# Antibody Fv mutations against a STAS/SEC14 domain protein

The target was a STAS/SEC14 domain-containing protein from Comamonadaceae. The site covered one face of a helix near its C-terminus, together with neighbouring strands and loops.

Target sequence: MTASLHFTHGPSFSVVEVTALAFLEDAEPALLEIAQRTRETGTRRLLINLVDVVGTFGPEQHHAIGLMAYRHLSHLEKVASLVPPDKLTRVSEAAARSQGMELRVFTQLMDALDWLVK

Starting Fv: VH: QVQLQESGPGLVKPSETLSLTCTVSGGDISTAFLAWGWIRQPPGKGLEWIGSIDDSGSTYYNPSLKSRVTISVDTSKNQFSLKMNSMTAADTAVYYCARIRDFEFLLRGNPLGNIIDYWGQGTLVTVSS VL: QSALTQPPSVSGAPGQRVAISCTGSSANIAGGHAVHWYQQLPRTAPKLLIYGPKFRGSGVPDRFSGSQSGTSASLVITGLQPEDEADYFCQSRESNSNRVVFGTGTKVTVL

Predicted structure:
């Protein structure tokens, strides 16, 4: 099953909303589409809303996803990911940040939005 | 942690002008996508939006109050203020200052808009002879 | 200015489900504007409860949920607790302006 992506563009950042089942094989195609759309629109800062992703990843999968985010989204100045509180892990964040990427994971929409406009 | 604190008189005579100030701490009043507002609640009644001022300095007022309300910002003191002329007994209420997130973008097809994420404690203003 | 319409009161026993409606018009809710909900405990300032219309504010239990469709929105409390006894206000934005509009308020009583 492929991810469904919905993009909204604002003056300071863009939003992509992801509806998917949590399958690792769908992660890189989704990131490639996000990378294409953000380059086409000149987006510099992005919120990735993952609240409606059903299922969970293990630590090794989260690490791989973090490296995929670096490979495909490193053109972005800031990337915020929004997840439900019960799915919070710092593994993908740590993996992307170890490569120098400004990526952070949030459980509160308001904190993500505050960080993105700084 | 942003905190909002109202200050001003608790008692105002009929026909006089109410002047309230809200001091913002833990945040910068000039932050983009924020607006600053005043809301009142007569004892035992509902909430009434008075007005707000956004990060560009534009003001928006409740049409029923517009002729007697002025909201302003003092960025040097990190404060914003309410002036309301011609007070009457009907204006007796708890007055709240508030931080409003003024986002125009969509989530799931619904613009987020005016979210009030921080409220002051409120200050009772009584209009009495 | 038009207010959003809410029932004046609802009640339920502990553990029950209660729902609060918020009805607007094309000028606000049906115009696509998100609905937010505030909880006001006795003698306190309101607090952000639900925004946008289904996100929970900080520290809000998952027994609170929100939804929105057409001209109306709904706040649902499952597993009603005594501490949920409060006033609840919905809020939206008026179309074609940056004006805040509140609901008329609903008192929730826990029996």
């Amino acid at each position: 099953m492929t991810a469904s992506l919905h993009f909204t563009h604002g003056p300071s950042f863009s939003v992509v909303e992801v509806t998917a089942l949590a399958f690792l094989e769908d992660a890189e195609p989704a990131l490639l589409e996000i990378a294409q759309r953000t380059r086409e629109t000149g987006t510099r800062r992005l919120l990735i809303n993952l609240v409606d992703v059903v299922g969970t990843f293990g630590p090794e999968q989260h690490h791989a996803i973090g490296l995929m985010a670096y490979r495909h989204l490193s053109h972005l100045e800031k990337v915020a990911s929004l997840v439900p509180p019960d799915k919070l892990t710092r593994v993908s964040e740590a993996a992307a940040r170890s490569q120098g990427m400004e990526l952070r994971v949030f459980t509160q929409l308001m904190d993500a939005l505050d960080w993105l406009v700084k | 942690q942003v905190q909002l604190q109202e200050s001003g008189p608790g008692l105002v005579k009929p026909s006089e002008t109410l002047s309230l100030t809200c001091t913002v701490s833990g945040g910068d009043i000039s932050t983009a996508f924020l607006a600053w507002g005043w809301i009142r609640q007569p004892p035992g009644k509902g909430l009434e939006w008075i007005g707000s001022i956004d990060d560009s300095g534009s003001t928006y007022y409740n049409p029923s109050l517009k002729s007697r309300v002025t909201i302003s910002v003092d960025t040097s003191k990190n404060q914003f203020s309410l002036k309301m002329n011609s007070m009457t007994a009907a204006d007796t209420a708890v007055y709240y200052c508030a931080r409003i997130r003024d986002f125009e973008f969509l989530l799931r097809g619904n613009p987020l808009g005016n979210i009030i994420d921080y409220w002051g404690q409120g200050t009772l203003v009584t209009v009495s002879s | 200015q038009s207010a959003l319409t809410q029932p004046p009161s609802v009640s339920g026993a502990p553990g029950q489900r209660v729902a609060i409606s918020c009805t607007g018009s094309s000028a606000n809710i049906a115009g696509g504007h998100a609905v937010h909900w505030y909880q006001q405990l006795p003698r306190t300032a309101p607090k952000l409860l639900i925004y946008g219309p289904k996100f929970r504010g900080s520290g809000v239990p998952d027994r609170f949920s929100g939804s929105q469709s057409g001209t109306s929105a709904s706040l649902v409390i499952t597993g009603l607790q005594p501490e949920d006894e409060a006033d609840y206000f919905c809020q939206s934005r008026e179309s074609n302006s940056n004006r805040v509009v509140f609901g008329t308020g609903t008192k929730v009583t826990v029996l």

All structures and effects on binding below were a model's predictions, and none was measured. Antibody residues are labelled heavy or light and numbered sequentially along each chain, rather than by an antibody scheme.

In the starting design, CDR-H3 lay across the target's helix and strands. Heavy R101 formed a salt bridge with target D114, and light K54 formed one with target D52.

## Round 1: heavy F33L + F103D + L106S + L112H

Heavy F33 rested on target P11, S12 and V117, and heavy F103 on target L113. Heavy L106 grazed target T8 and E17, and heavy L112 grazed target L109. Adding these mutations was predicted to weaken binding, so the start remained the running best. The variant could not be placed reliably. Putting a charged aspartate against leucine was one plausible cost.

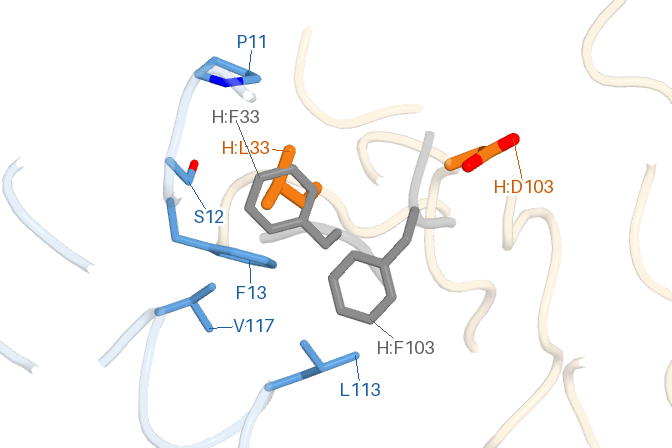
Heavy F33L + F103D near target P11, L113 and V117, with old side chains gray, new ones orange and target residues blue. The close-ups each come from a single predicted structure, whose polar contacts are dashed; a bond that most other predictions lack is treated as absent in the text.

## Round 2: heavy R101N + L106I + L107N, light G57S

Besides its salt bridge, heavy R101 contacted target M110, while heavy L107 lay against target E17 and L109. Heavy L106 and light G57 made only glancing contacts. Relative to the running best, the variant was expected to bind worse and was dropped. Its placement was uncertain, but the asparagines removed a complementary charge and a hydrophobic surface, either of which could have mattered.

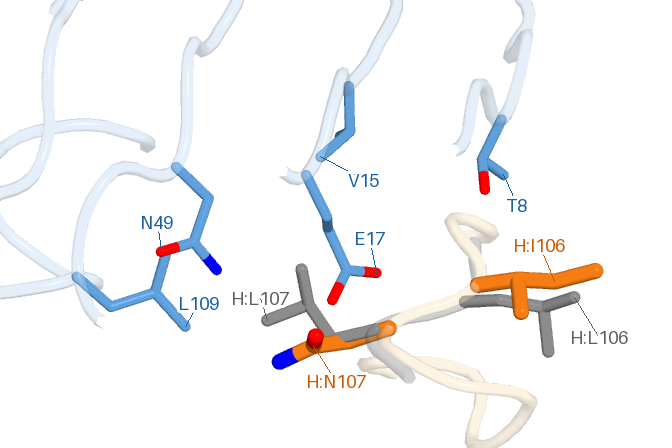
Heavy L107N + L106I near target T8, E17 and L109.

## Round 3: light F55Y + S58A

In CDR-L2, light F55 brushed target V51 and L82, and light S58 brushed target Q108. The Fv ended up with better predicted binding and became the running best.

Light Y55 hydrogen-bonded to target N49 and settled against target L82 and L109. Light A58 stayed peripheral, and heavy F33 lost its packing against target P11. Tyrosine probably suited this mixed patch, offering a ring to the leucines and a hydroxyl to the amide, although it was not tested alone.

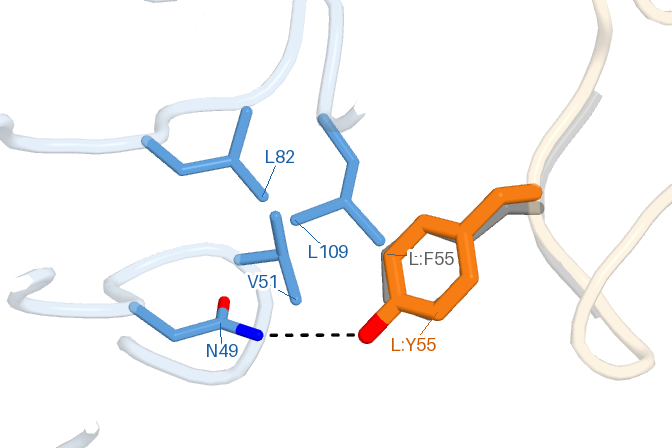
Light F55Y among target N49, V51, L82 and L109.

## Round 4: heavy F103Y + F105L + D117F, light G57L

Heavy F103 covered target M110 and L113, and heavy F105 covered target T8, F13 and V15. Heavy D117 skimmed target M110, as light G57 did target Q108. Computed binding strength shrank sharply, and the variant was discarded. No dependable complex emerged. Leucine may have filled the space of the heavy F105 ring poorly, or the bulkier edge residues may have crowded the interface.

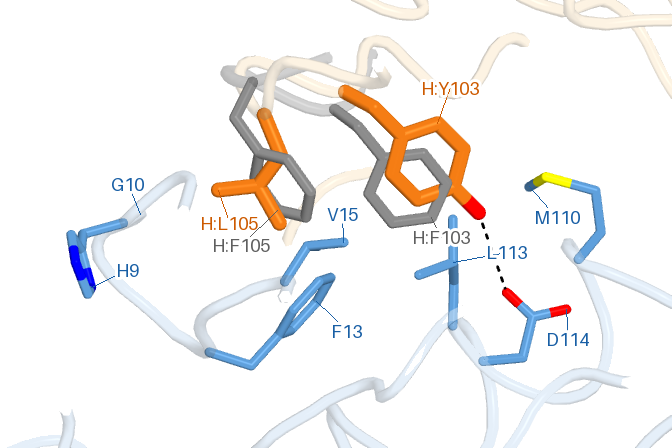
Heavy F105L + F103Y near target F13, V15, M110 and L113.

## Round 5: heavy F103V, light Y55R + G57K

These replaced the heavy F103 ring on the target helix, the light Y55 ring bonded to target N49, and light G57 beside target Q108. Adding them was predicted to make binding much weaker, and none was kept. The binding geometry was unresolved. Losing both rings and bringing charge toward the target's leucines offered a likely explanation.

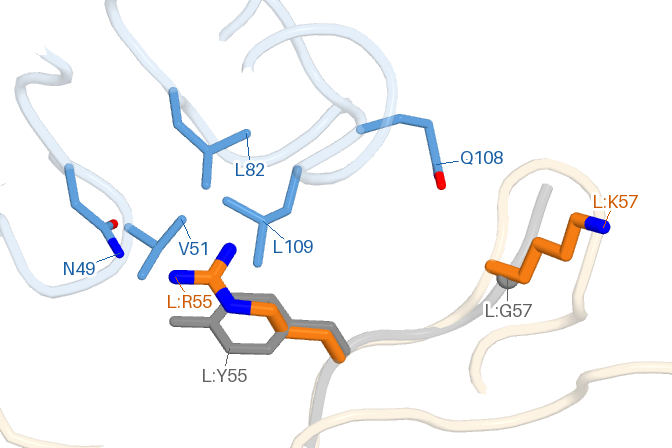
Light Y55R + G57K, overlaid on the earlier design's pose, near target N49, L82, Q108 and L109.

## Round 6: heavy L112Y, light Y51N

Framework residue light Y51 lay on target L109 and M110 and hydrogen-bonded to the latter's backbone. Heavy L112 only just reached target L109 and L113. Against the running best, the pair was modelled to bind far worse and was rejected. No trustworthy contacts resulted. Asparagine was probably too short to replace the tyrosine, though added bulk in CDR-H3 could have contributed.

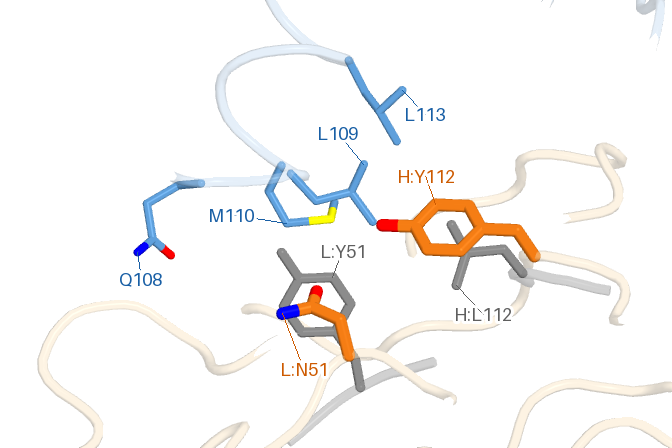
Light Y51N and heavy L112Y near target L109, M110 and L113.

## Round 7: heavy L106F, light Y55F + A58L

The backbone of heavy L106 hydrogen-bonded to target T8, light Y55 bonded to target N49, and light A58 bordered target Q108. Predicted binding ended up far worse, leaving the running best unchanged. The model found no convincing arrangement. The lost hydroxyl may have hurt, but the start had formed an interface with light F55, so the enlarged side chains were also suspects.

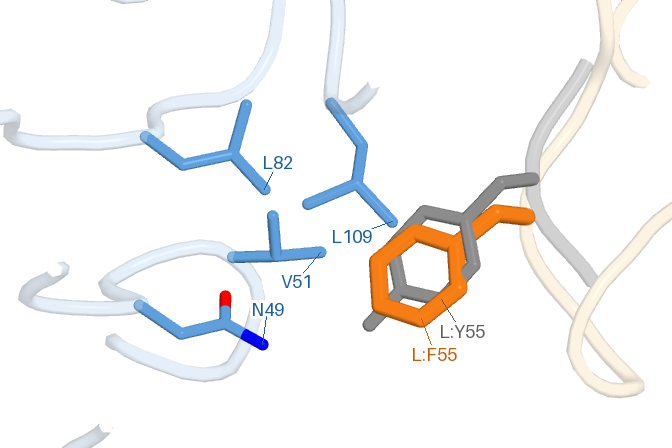
Light Y55F beside target N49, V51, L82 and L109.

## Round 8: heavy L112M, light Y51F + Y55H

Both light tyrosines touched target L109 and made hydrogen bonds, whereas heavy L112 was marginal. For this variant, expected binding strength fell steeply, and it was set aside. Its orientation was uncertain. Phenylalanine could not bond to the target M110 backbone as tyrosine had, and histidine may have fallen short of target N49.

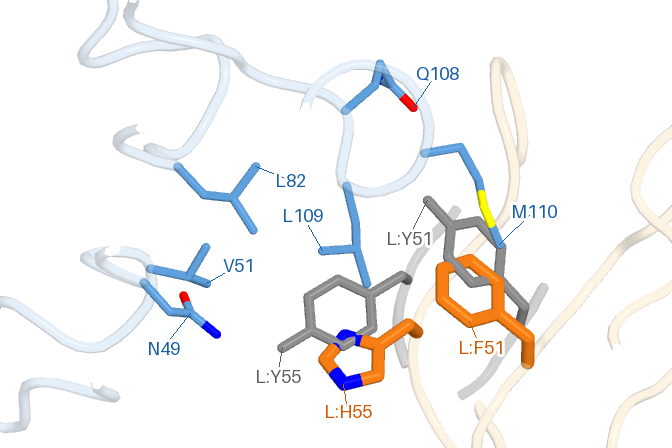
Light Y51F + Y55H near target N49, L82, L109 and M110.

## Round 9: heavy F33N + R101K, light K54R + G57S

Heavy F33 leaned on target V117, heavy R101 and light K54 held the salt bridges to target D114 and D52, and light G57 grazed target Q108. Adding these mutations was predicted to tighten binding, and all were carried forward.

Both salt bridges survived, presumably because the swaps conserved charge. Heavy N33 and light S57 made only faint contacts. Heavy F105 shifted from target V15 toward target G10 and P11, and heavy L107 gained packing on target L109. No single mutation could be credited.

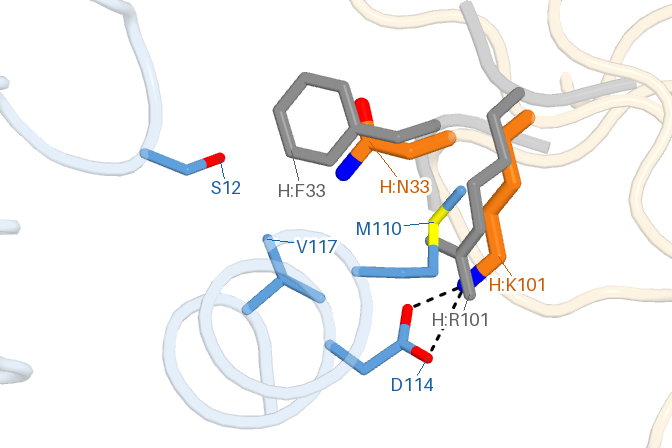
Heavy R101K + F33N near target S12, M110, D114 and V117.

## Round 10: heavy F103L + F105L + R108I

Heavy F103 sat on target L113, and heavy F105 on target G10, P11 and F13. Heavy R108 met target E17 through packing and a backbone hydrogen bond. Relative to the running best, the variant was expected to bind far worse and was dropped. It had no reliable placement. Smaller aliphatic groups probably covered less surface, and isoleucine removed positive charge from an acidic neighbourhood.

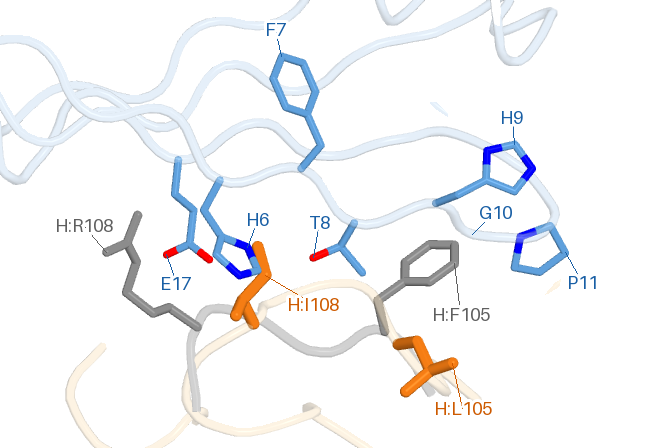
Heavy R108I + F105L near target T8, G10, P11 and E17.

## Round 11: heavy I115L, light R54S + A58P

Heavy I115 pressed on target M110, light R54 paired with target D52, and the light A58 backbone hydrogen-bonded to target Q108. Modelled binding ended up much worse, so none was retained. The complex was poorly defined. Serine could not keep the salt bridge, and proline, which lacks an amide hydrogen, may have disrupted the backbone bond.

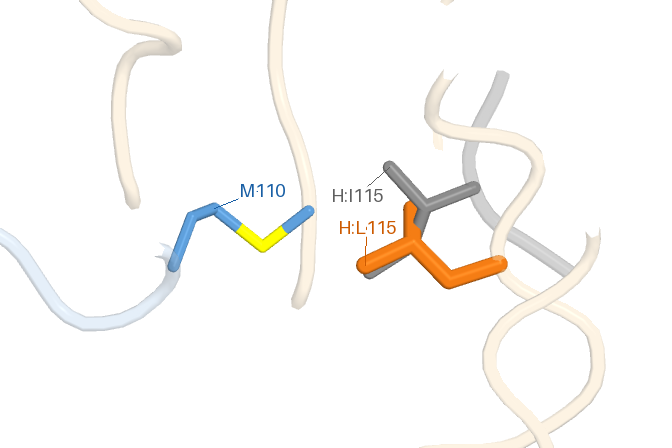
Heavy I115L beside target M110.

## Round 12: heavy F103R + L106N

Heavy F103 contacted target L113, while heavy L106 bonded to target T8 through its backbone. Predicted binding strength shrank greatly, and the running best stood. New contacts could not be assigned. As in round 1, replacing the ring with a charge on a hydrophobic helix face seemed the likelier problem.

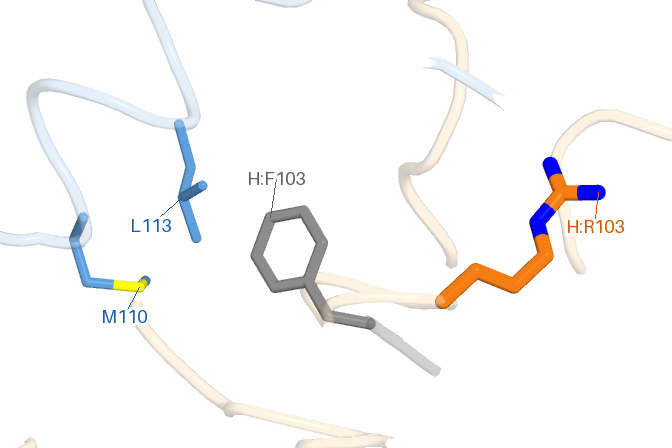
Heavy F103R beside target M110 and L113.

## Round 13: heavy L106Y, light Y55M

The old residues hydrogen-bonded to target T8 and N49, respectively. Adding the pair was computed to make binding far weaker, and it was rejected.

Light M55 still touched target L109 but lost the bond to target N49, and heavy Y106 merely brushed target T8 and E17. The light Y51 hydrogen bond and light R54 salt bridge also disappeared. Heavy R99 gained a salt bridge to target D114, but the like-charged heavy D117 approached it too. Together, these changes suggested a loosened light-chain grip.

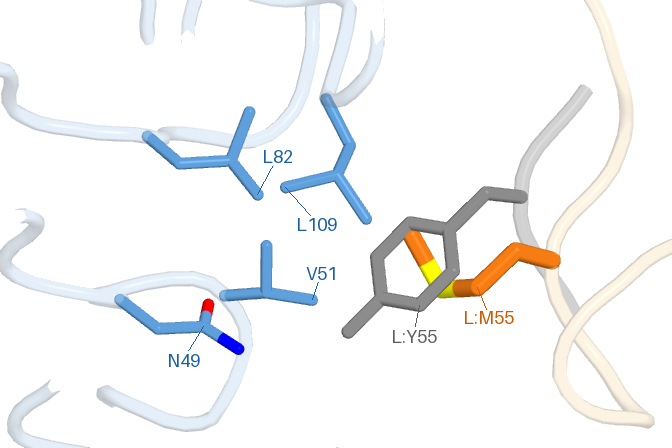
Light Y55M among target N49, V51, L82 and L109.

## Round 14: heavy F103Y + F105H

Heavy F103 rested on target L113, and heavy F105 on target G10, P11 and F13. The variant was predicted to bind about as well as the running best, which stayed in place.

Heavy Y103 covered target M110 and L113 and hydrogen-bonded to target D114. Heavy H105 kept target G10 and F13 but lost P11. Both positions apparently tolerated other flat rings, making heavy F103Y a less likely cause of the loss in round 4.

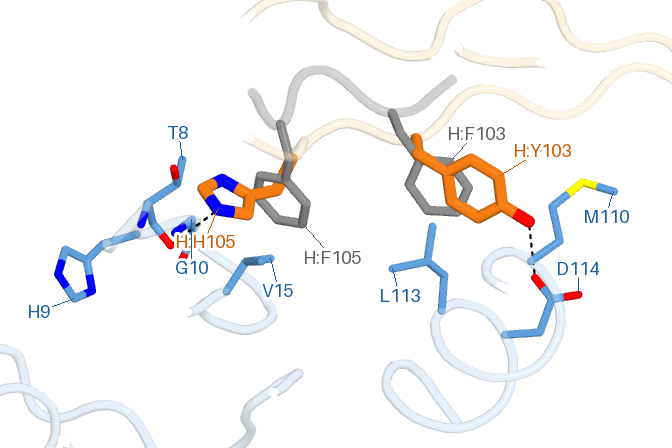
Heavy F105H + F103Y near target G10, M110, L113 and D114.

## Round 15: heavy D28P, light P53I

Neither heavy D28 in CDR-H1 nor light P53 in CDR-L2 touched the target consistently. Predicted binding ended up better, and both mutations were kept. The new residues made no steady contact either, while heavy L106 lost its bond to target T8 and heavy L107 its packing on target L109. The contacts did not explain the gain.

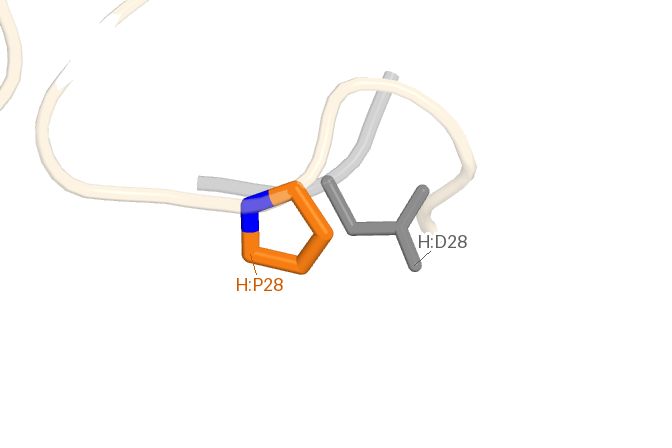
Heavy D28P, with no target residue close enough to show.

## Round 16: heavy A32S + L106S, light R93Y

Heavy L106 grazed target T8, while heavy A32 and light R93 had no lasting target contact. Expected binding strength grew, and the variant became the running best.

Heavy S106 still grazed target T8, and the other new residues stayed off the target. Heavy N33 now packed against target V117, and heavy E104 against target P11, perhaps through small loop adjustments. Heavy L106S was therefore probably not the main fault in round 1.

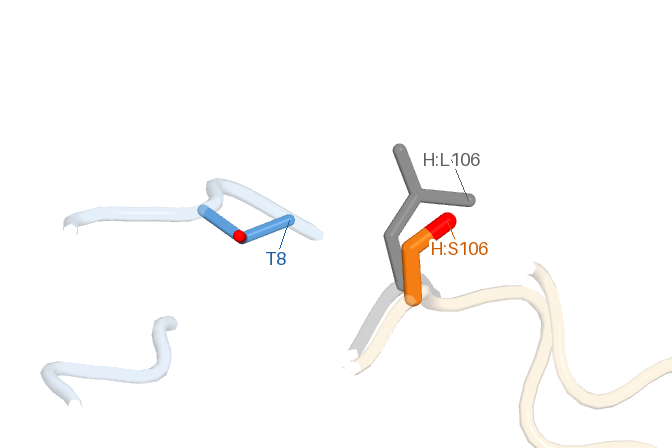
Heavy L106S beside target T8.

## Round 17: heavy L112I, light I29D + H33D

Heavy L112 by now lacked steady target contact, as did light I29 and H33 in CDR-L1. Adding these mutations was predicted to tighten binding, and they were retained. None of the replacements engaged the target consistently, so direct contacts left the improvement unexplained.

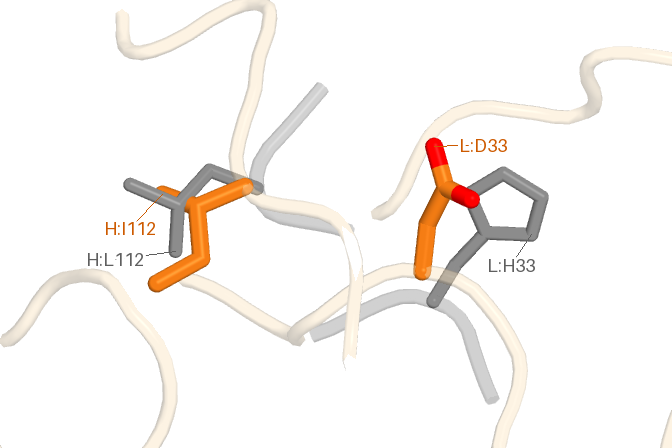
Heavy L112I and light H33D, with no target residue near enough to draw.

## The resulting Fv

The round 17 design was the best overall, with a confidently modelled interface and far better predicted binding than the start. It carried heavy D28P + A32S + F33N + R101K + L106S + L112I and light I29D + H33D + P53I + K54R + F55Y + G57S + S58A + R93Y.

Final Fv: VH: QVQLQESGPGLVKPSETLSLTCTVSGGPISTSNLAWGWIRQPPGKGLEWIGSIDDSGSTYYNPSLKSRVTISVDTSKNQFSLKMNSMTAADTAVYYCARIKDFEFSLRGNPIGNIIDYWGQGTLVTVSS VL: QSALTQPPSVSGAPGQRVAISCTGSSANDAGGDAVHWYQQLPRTAPKLLIYGIRYRSAGVPDRFSGSQSGTSASLVITGLQPEDEADYFCQSYESNSNRVVFGTGTKVTVL

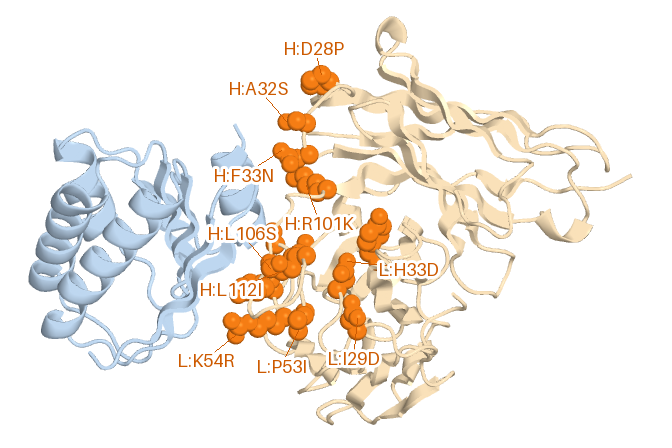
The final complex, with the target pale blue, the Fv pale orange and side chains that differ from the start as orange spheres.

## What the predictions favored

On the hydrophobic surface around target F13, V15, M110 and L113, the predictions favored aromatic rings at heavy 103 and 105, supported by heavy I115. They also favored tyrosines at light 51 and 55, which combined packing on target L109 with hydrogen bonds to the target M110 backbone and target N49.

The target's acidic residues were best met with positive charge: heavy 101 for target D114, and light 54 and heavy R108 for target D52. Lysine or arginine served at heavy 101 and light 54. Small residues suited the rim at heavy 106 and light 57 and 58, and some gains came from positions outside the interface.

Because mutations came in groups, individual penalties remained inferences. The predictions argued against charged or aliphatic replacements for the CDR-H3 rings, bulk at the rim, removal of either light-chain tyrosine, and neutralizing the salt-bridge partners.